Reshaping a nanobody against a bacterial nucleotidyltransferase

The target is a bacterial nucleotidyltransferase: MTPDDDVPDLTAFESALSRLTDALAQSKSEWVRDASIQRFEFTIELAWKAVARFARREGIECVSPRQAFRAAFKLGWIEDDDVWLAMVEDRNFTSHTYNEGLAEQLYARLPRYQEAQSQLLERLRQLW

The starting binder is a nanobody: QVQLVESGGGLVQAGGSLRLSCAASGFTISNGFGYWYRQAPGKEREWVAAIIVRTGFTEYADSVKGRFTISRDNAKNTVYLQMNSLKPEDTAVYYCYVSGDRSYWGQGTQVTVSA

Structure prediction before any mutation:
């Protein structure tokens, strides 16, 4: 038996987002920055999976983060797909290259990303 | 042919340990995310642990933190779950999931923890 999408998996997304929020509340250090970035990578992965499971209930199949957030925008679950496209690009970029300049730039964007992800989580809870 | 093959499940007494393996073939896990999920009878599937395969960075559900360890071996193209201090509440079918360019689920392995 392969797992199905009968029940949306918000628990993992909630937990990952909570951990990112906790890291962003800490005093900045190289360690906190790097942990925040890696926690962000989990949040994007789990956010698009949650969206994909909800979208399937609407008859929309999503097999990538870009497809999932495009569907979320079309369905009115997110209002600004530019910030979500930026998140996907930042997540993809961290997979290929690390340097301190890029890490600092991404870290500076994480509070906006966390806010957008919190809004999505709240929206998905309403659809539960 | 693409596969994820879980192994290492079984029956164990409370307080015991098991090590689950999830061996990937037909694709390389190194660019992806490794996960373990579990589903107990009559319950929803729940996330247990995750790893960024490239870096080794890990996260855990609160219910298993401190007792379970997810890891990987890129040379063996395998993700692991070391489960220590097992409790009857850990009884479930454990599923490996690997996400990357493509995403795949394993078929599951039964873990049963007797009191």
């Amino acid at each position: 038996m392969t797992p199905d999408d009968d029940v949306p998996d918000l628990t993992a997304f909630e937990s990952a987002l909570s951990r990112l929020t906790d890291a962003l509340a800490q005093s900045k250090s190289e360690w906190v920055r790097d942990a925040s970035i890696q926690r962000f990578e989990f949040t994007i992965e789990l956010a698009w999976k949650a969206v994909a499971r909800f979208a399937r209930r609407e008859g929309i199949e999503c097999v990538s983060p870009r497809q999932a957030f495009r569907a979320a925008f079309k369905l009115g679950w997110i209002e600004d797909d530019d910030v979500w496209l930026a998140m996907v690009e930042d997540r993809n970029f961290t997979s290929h290259t690390y340097n301190e300049g890029l890490a600092e730039q991404l870290y500076a964007r994480l509070p906006r990303y966390q806010e957008a992800q919190s809004q999505l989580l709240e929206r998905l809870r309403q659809l539960w | 042919q693409v596969q994820l093959v879980e192994s290492g499940g079984g029956l164990v007494q409370a307080g015991g340990s098991l090590r689950l393996s999830c061996a990937a073939s037909g694709f390389t896990i190194s660019n992806g995310f490794g996960y373990w999920y579990r589903q107990a009878p009559g319950k929803e599937r729940e996330w247990v642990a995750a790893i960024i395969v490239r870096t080794g960075f890990t996260e855990y559900a609160d219910s298993v933190k401190g007792r379970f360890t997810i890891s990987r071996d890129n040379a063996k193209n395998t993700v692991y779950l070391q489960m220590n201090s097992l409790k009857p509440e850990d009884t479930a079918v454990y599923y490996c999931y690997v996400s990357g360019d493509r995403s795949y689920w394993g078929q599951g392995t039964q873990v049963t923890v007797s009191a």

The site is mostly helical. On the target, Phe42 and Leu46 offer greasy surface among the charged Arg19, Arg39, Glu41, Glu45, Lys49 and Arg91. Nanobody numbering is sequential, not an antibody scheme, and every mutation is the binder's. All structures, and every verdict on binding, are computed rather than measured.

Does glycine in place of Tyr97 help or harm binding? It harms, the prediction says. This CDR3 tyrosine only grazes the target's Lys49, yet the variant has no reliable pose. Glycine may leave the loop's base too flexible.

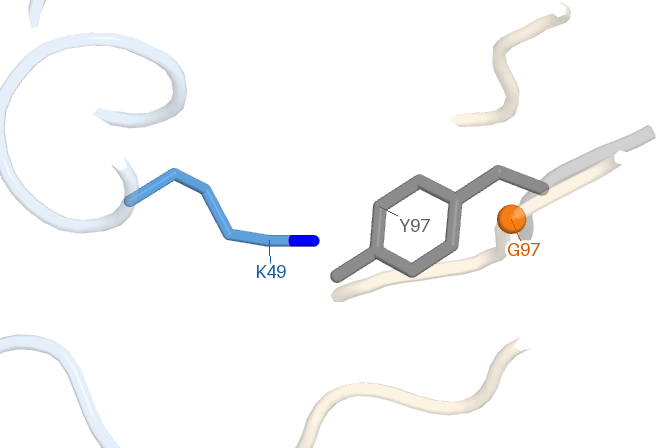
Glycine in place of Tyr97 near Lys49, with old side chains gray, new ones orange and target residues blue. Throughout, dashed lines are the polar contacts of just the one model drawn; the text counts only contacts that most of the models share.

With serine in place of Ala50 and arginine in place of Gly100, do we lose affinity? Yes, predicted affinity falls. Ala50 rests on the target's Phe42, while Gly100 has no steady partner. The variant's placement is uncertain, and neither mutation can be singled out.

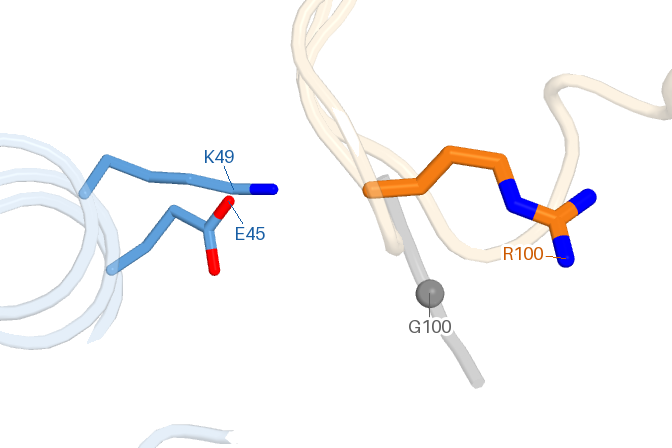
Arginine in place of Gly100, with the target's Glu45 and Lys49.

Will asparagine in place of Phe33, tryptophan in place of Tyr35 and arginine in place of Gly100 bind worse? Yes, worse in the model. The original CDR1 rings cover the target's Glu41, Phe42, Glu45 and Leu46. No trustworthy pose shows what replaces that packing.

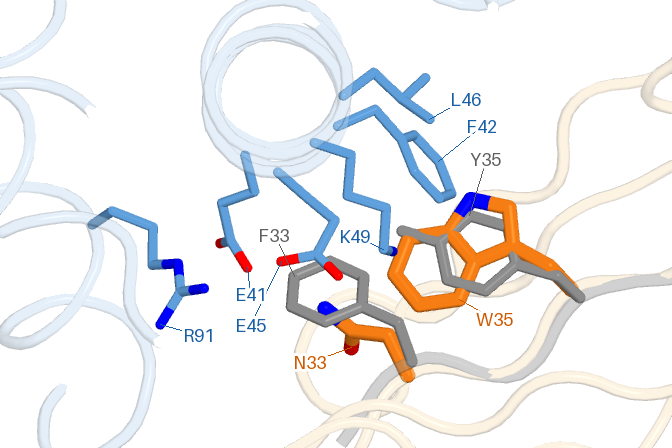
Asparagine at 33 and tryptophan at 35, overlaid on the earlier pose near the target's Glu41, Phe42, Glu45 and Leu46.

Do serine in place of Thr55, glutamine in place of Phe57 and arginine in place of Ser99 help or harm? They are predicted to harm. Thr55 and Ser99 hydrogen-bond to the target's Gln38 and Glu45 respectively, and Phe57 lies against its Gln38, Arg39 and Phe42. All are disturbed together, and the pose becomes uncertain.

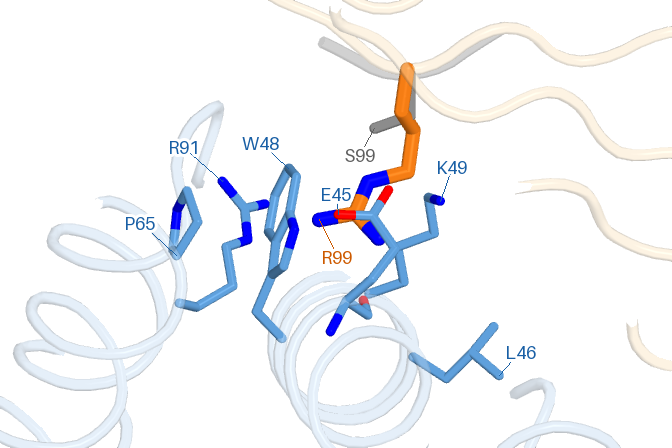
Arginine in place of Ser99, overlaid on the earlier pose near the target's Glu45, Trp48 and Lys49.

Do we lose affinity with lysine in place of Ala50, valine in place of Ile52 and aspartate in place of Glu59? Yes, computed affinity drops, with no dependable pose. All three originals touch the target's Phe42. Lysine may crowd it, and the shorter aspartate may miss Glu59's salt bridges to the target's Arg19 and Arg39.

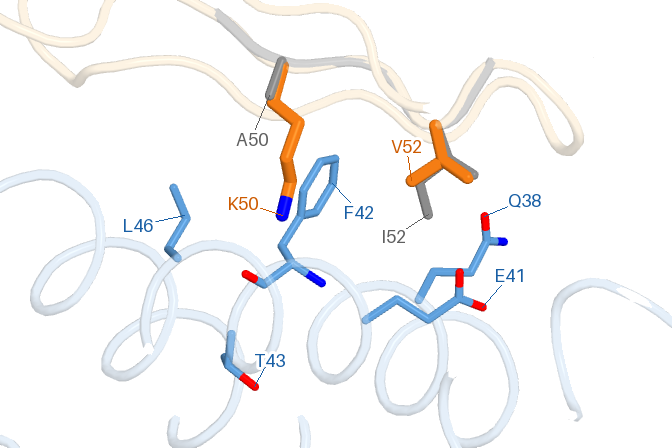
Lysine at 50 and valine at 52, overlaid on the earlier pose near the target's Gln38, Glu41 and Phe42.

Will phenylalanine in place of Tyr35, leucine in place of Phe57 and phenylalanine in place of Tyr97 bind worse? Yes, that is the prediction. Hydroxyls disappear near the target's Leu46 and Lys49, as does a ring beside its Phe42. Without a settled pose, the cause stays open.

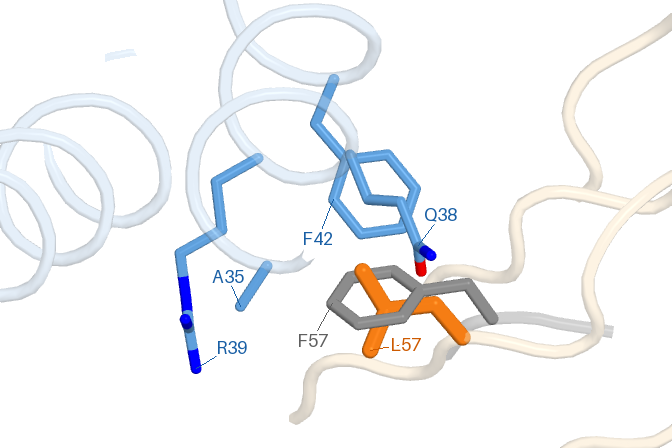
Leucine in place of Phe57, with the target's Gln38, Arg39 and Phe42.

Do glutamine in place of Asn31, tryptophan in place of Tyr35 and asparagine in place of Tyr97 help or harm? They help greatly in the model, and this becomes the running best. Trp35 spreads beyond the target's Leu46 onto Phe42 and Glu45. Asn97 hydrogen-bonds to the target's Lys49, and Gln31 brushes its Ser95. Broader packing and a polar partner for lysine plausibly contribute, though this step cannot separate them.

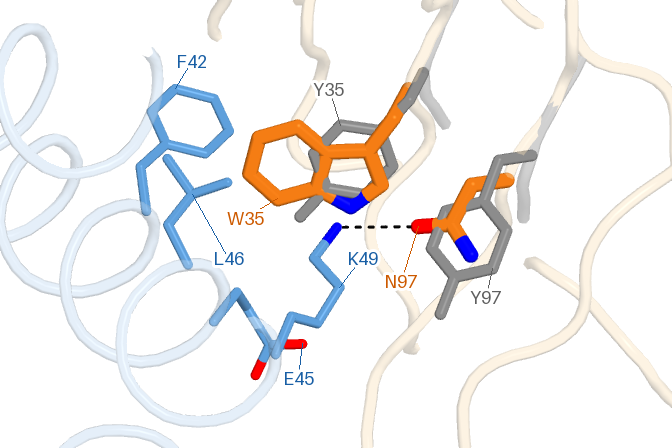
Tryptophan at 35 and asparagine at 97, with the target's Phe42, Glu45, Leu46 and Lys49.

With asparagine in place of Phe57, do we lose affinity? Yes, predicted affinity falls sharply, and no reliable pose remains. A small amide probably cannot replace the ring's packing on the target's Gln38, Arg39 and Phe42.

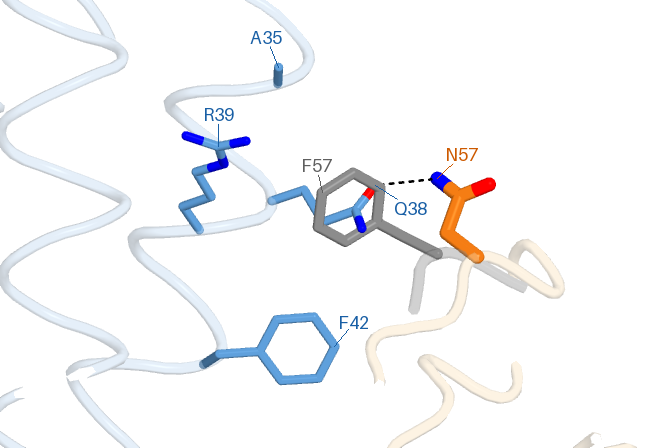
Asparagine in place of Phe57, with the target's Gln38, Arg39 and Phe42.

Will tryptophan in place of Phe57 bind worse? Yes, far worse by prediction. The larger ring touches the target's Ala35 and Gln38 but leaves Arg39 and Phe42. This spot seems to need phenylalanine's particular fit.

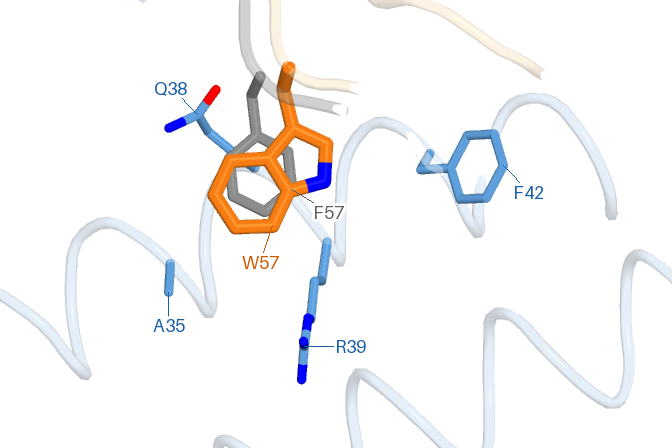
Tryptophan in place of Phe57, with the target's Ala35, Gln38, Arg39 and Phe42.

Does alanine in place of Arg54 help or harm? Neither, really, in the model, so arginine stays. Alanine still touches the target's Ser95 but gives up a salt bridge to Glu41 and a hydrogen bond to Thr94's backbone. Perhaps those bonds barely repay the cost of displacing water.

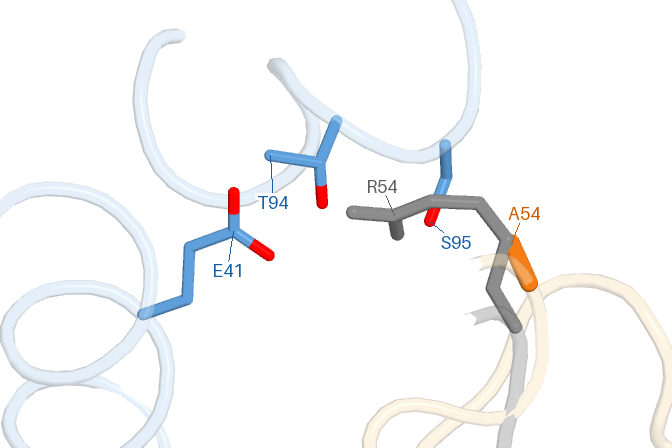
Alanine in place of Arg54, with the target's Glu41, Thr94 and Ser95.

With serine in place of Gly100, do we lose affinity? Yes, computed affinity falls. In the running best, glycine's backbone hydrogen-bonds to the target's Glu45 and Arg91. Serine only skims these and their neighbours, apparently losing bonds without replacing them.

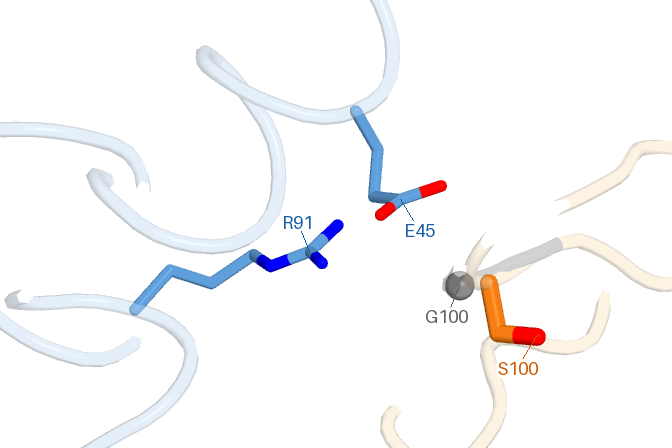
Serine in place of Gly100, with the target's Glu45 and Arg91.

Will phenylalanine in place of Ile51 and tryptophan in place of Glu59 bind worse? Yes, they are expected to. Position 51 loses a faint touch on the target's Phe42. Trp59 packs against the target's Arg19 and Phe42 but cannot keep the salt bridges to Arg19 and Arg39. The binder's Thr55 also loses its hydrogen bond, and new ones from Gln31 and Trp35 seem not to compensate.

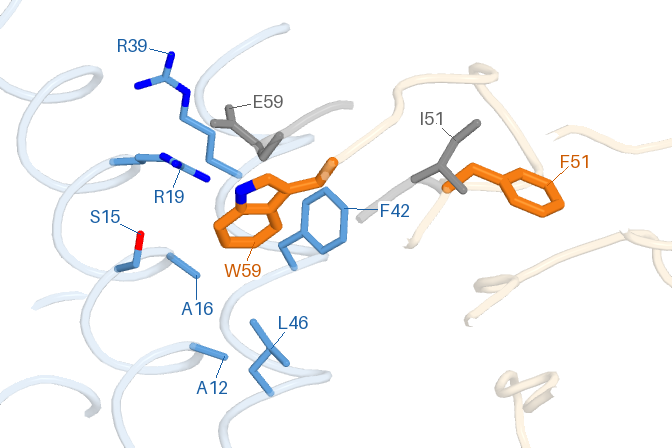
Phenylalanine at 51 and tryptophan at 59, with the target's Arg19, Arg39 and Phe42.

Do tyrosine in place of Phe33, tyrosine in place of Arg54 and arginine in place of Ser99 help or harm? They harm badly, the model says, leaving no credible pose. Packing around the target's Phe42 and bonds to its Glu41 and Glu45 are all at stake. Both variants carrying Arg99 fare worse, but neither isolates it.

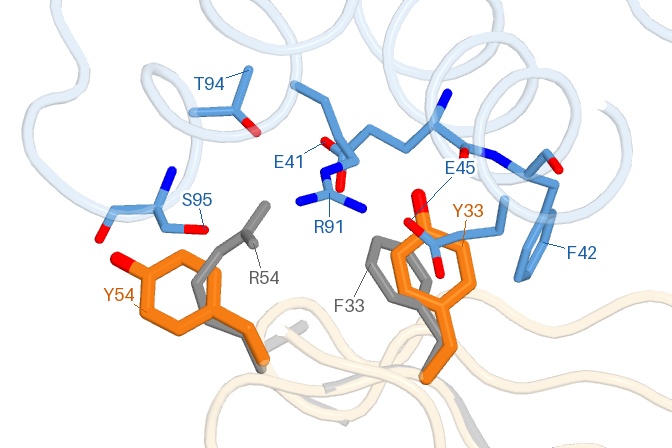
Tyrosines at 33 and 54, overlaid on the earlier pose near the target's Glu41, Phe42 and Thr94.

With asparagine in place of Phe33 and arginine in place of Gly100, do we lose affinity? No, predicted affinity rises, giving a new running best. Asn33 only grazes the target surface that phenylalanine covered. Arg100 lies along the target's Arg91, despite their like charges, and hydrogen-bonds to its backbone and to Asn92 and Ser95. This pair fared worse earlier alongside Trp35, so Gln31, Asn97 or both appear to change its effect.

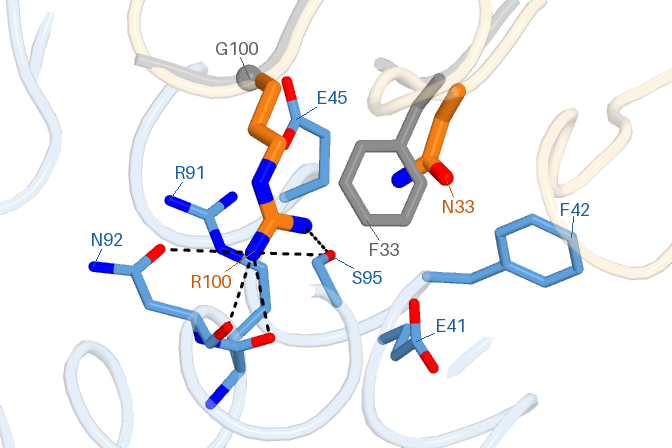
Asparagine at 33 and arginine at 100, with the target's Phe42, Arg91, Asn92 and Ser95.

Will asparagine in place of Arg100 bind worse? Yes, much worse in the model. It keeps only a backbone hydrogen bond to the target's Arg91, and the binder's Asp101 loses its salt bridge to that residue. Arginine's reach to the target's Asn92 and Ser95 probably matters.

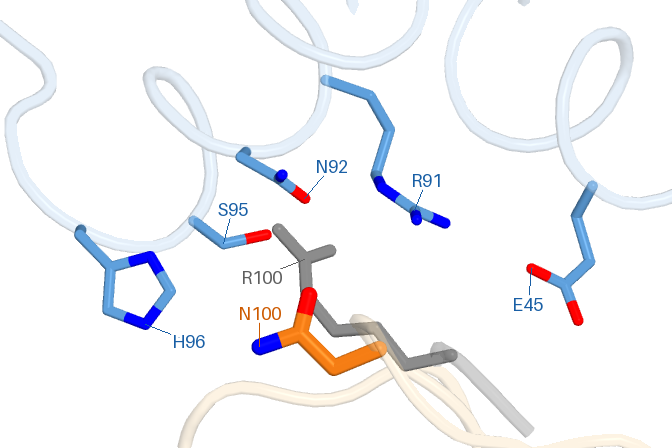
Asparagine in place of Arg100, with the target's Arg91, Asn92 and Ser95.

Does serine in place of Gly32 help or harm? It is predicted to help, and is kept. Neither residue steadily touches the target, so local contacts don't explain it. Elsewhere, the binder's Arg45 and Tyr95 gain contacts with the target's Pro3, and Trp105 with its Asp4, while Arg100 loses a backbone partner. Serine may subtly reshape CDR1.

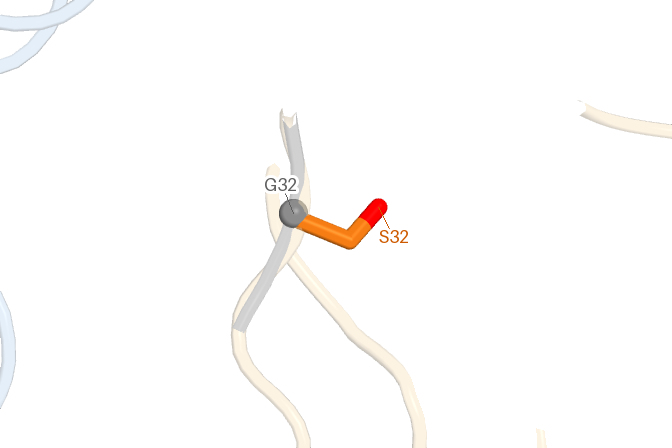
Serine in place of Gly32, with no target residue close enough to draw.

That design is the overall best, carrying Gln31, Ser32, Asn33, Trp35, Asn97 and Arg100. It is predicted to bind far better than the start, with moderate confidence in its interface: QVQLVESGGGLVQAGGSLRLSCAASGFTISQSNGWWYRQAPGKEREWVAAIIVRTGFTEYADSVKGRFTISRDNAKNTVYLQMNSLKPEDTAVYYCNVSRDRSYWGQGTQVTVSA

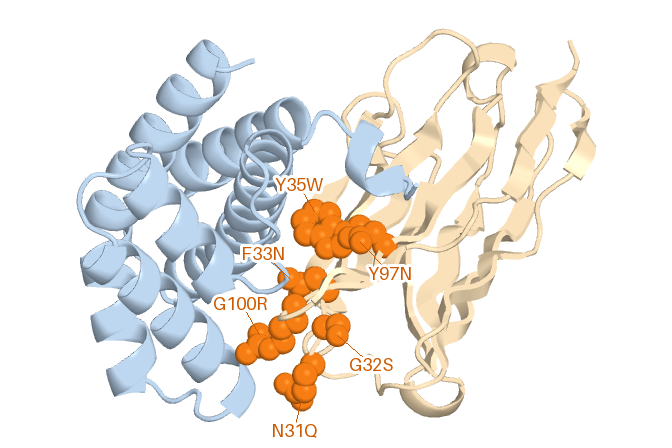
The final complex, target pale blue and binder pale orange, with changed side chains as orange spheres.

The predictions favor surrounding the target's Phe42 with well-fitted hydrophobic side chains: the binder's Trp35, Ala50, Ile52 and especially Phe57. Around that core, they favor an acid at binder position 59 for the target's Arg19 and Arg39, small polar residues at 97 and 99 for its Lys49 and Glu45, and a long arginine at 100 reaching its Arg91, Asn92 and Ser95. Serine is preferred to glycine at binder position 32, while Arg54's salt bridge looks dispensable. They disfavor asparagine or tryptophan at 57, glycine at 97, and serine or asparagine at 100, and they caution against discarding a mutation because one combination fared poorly.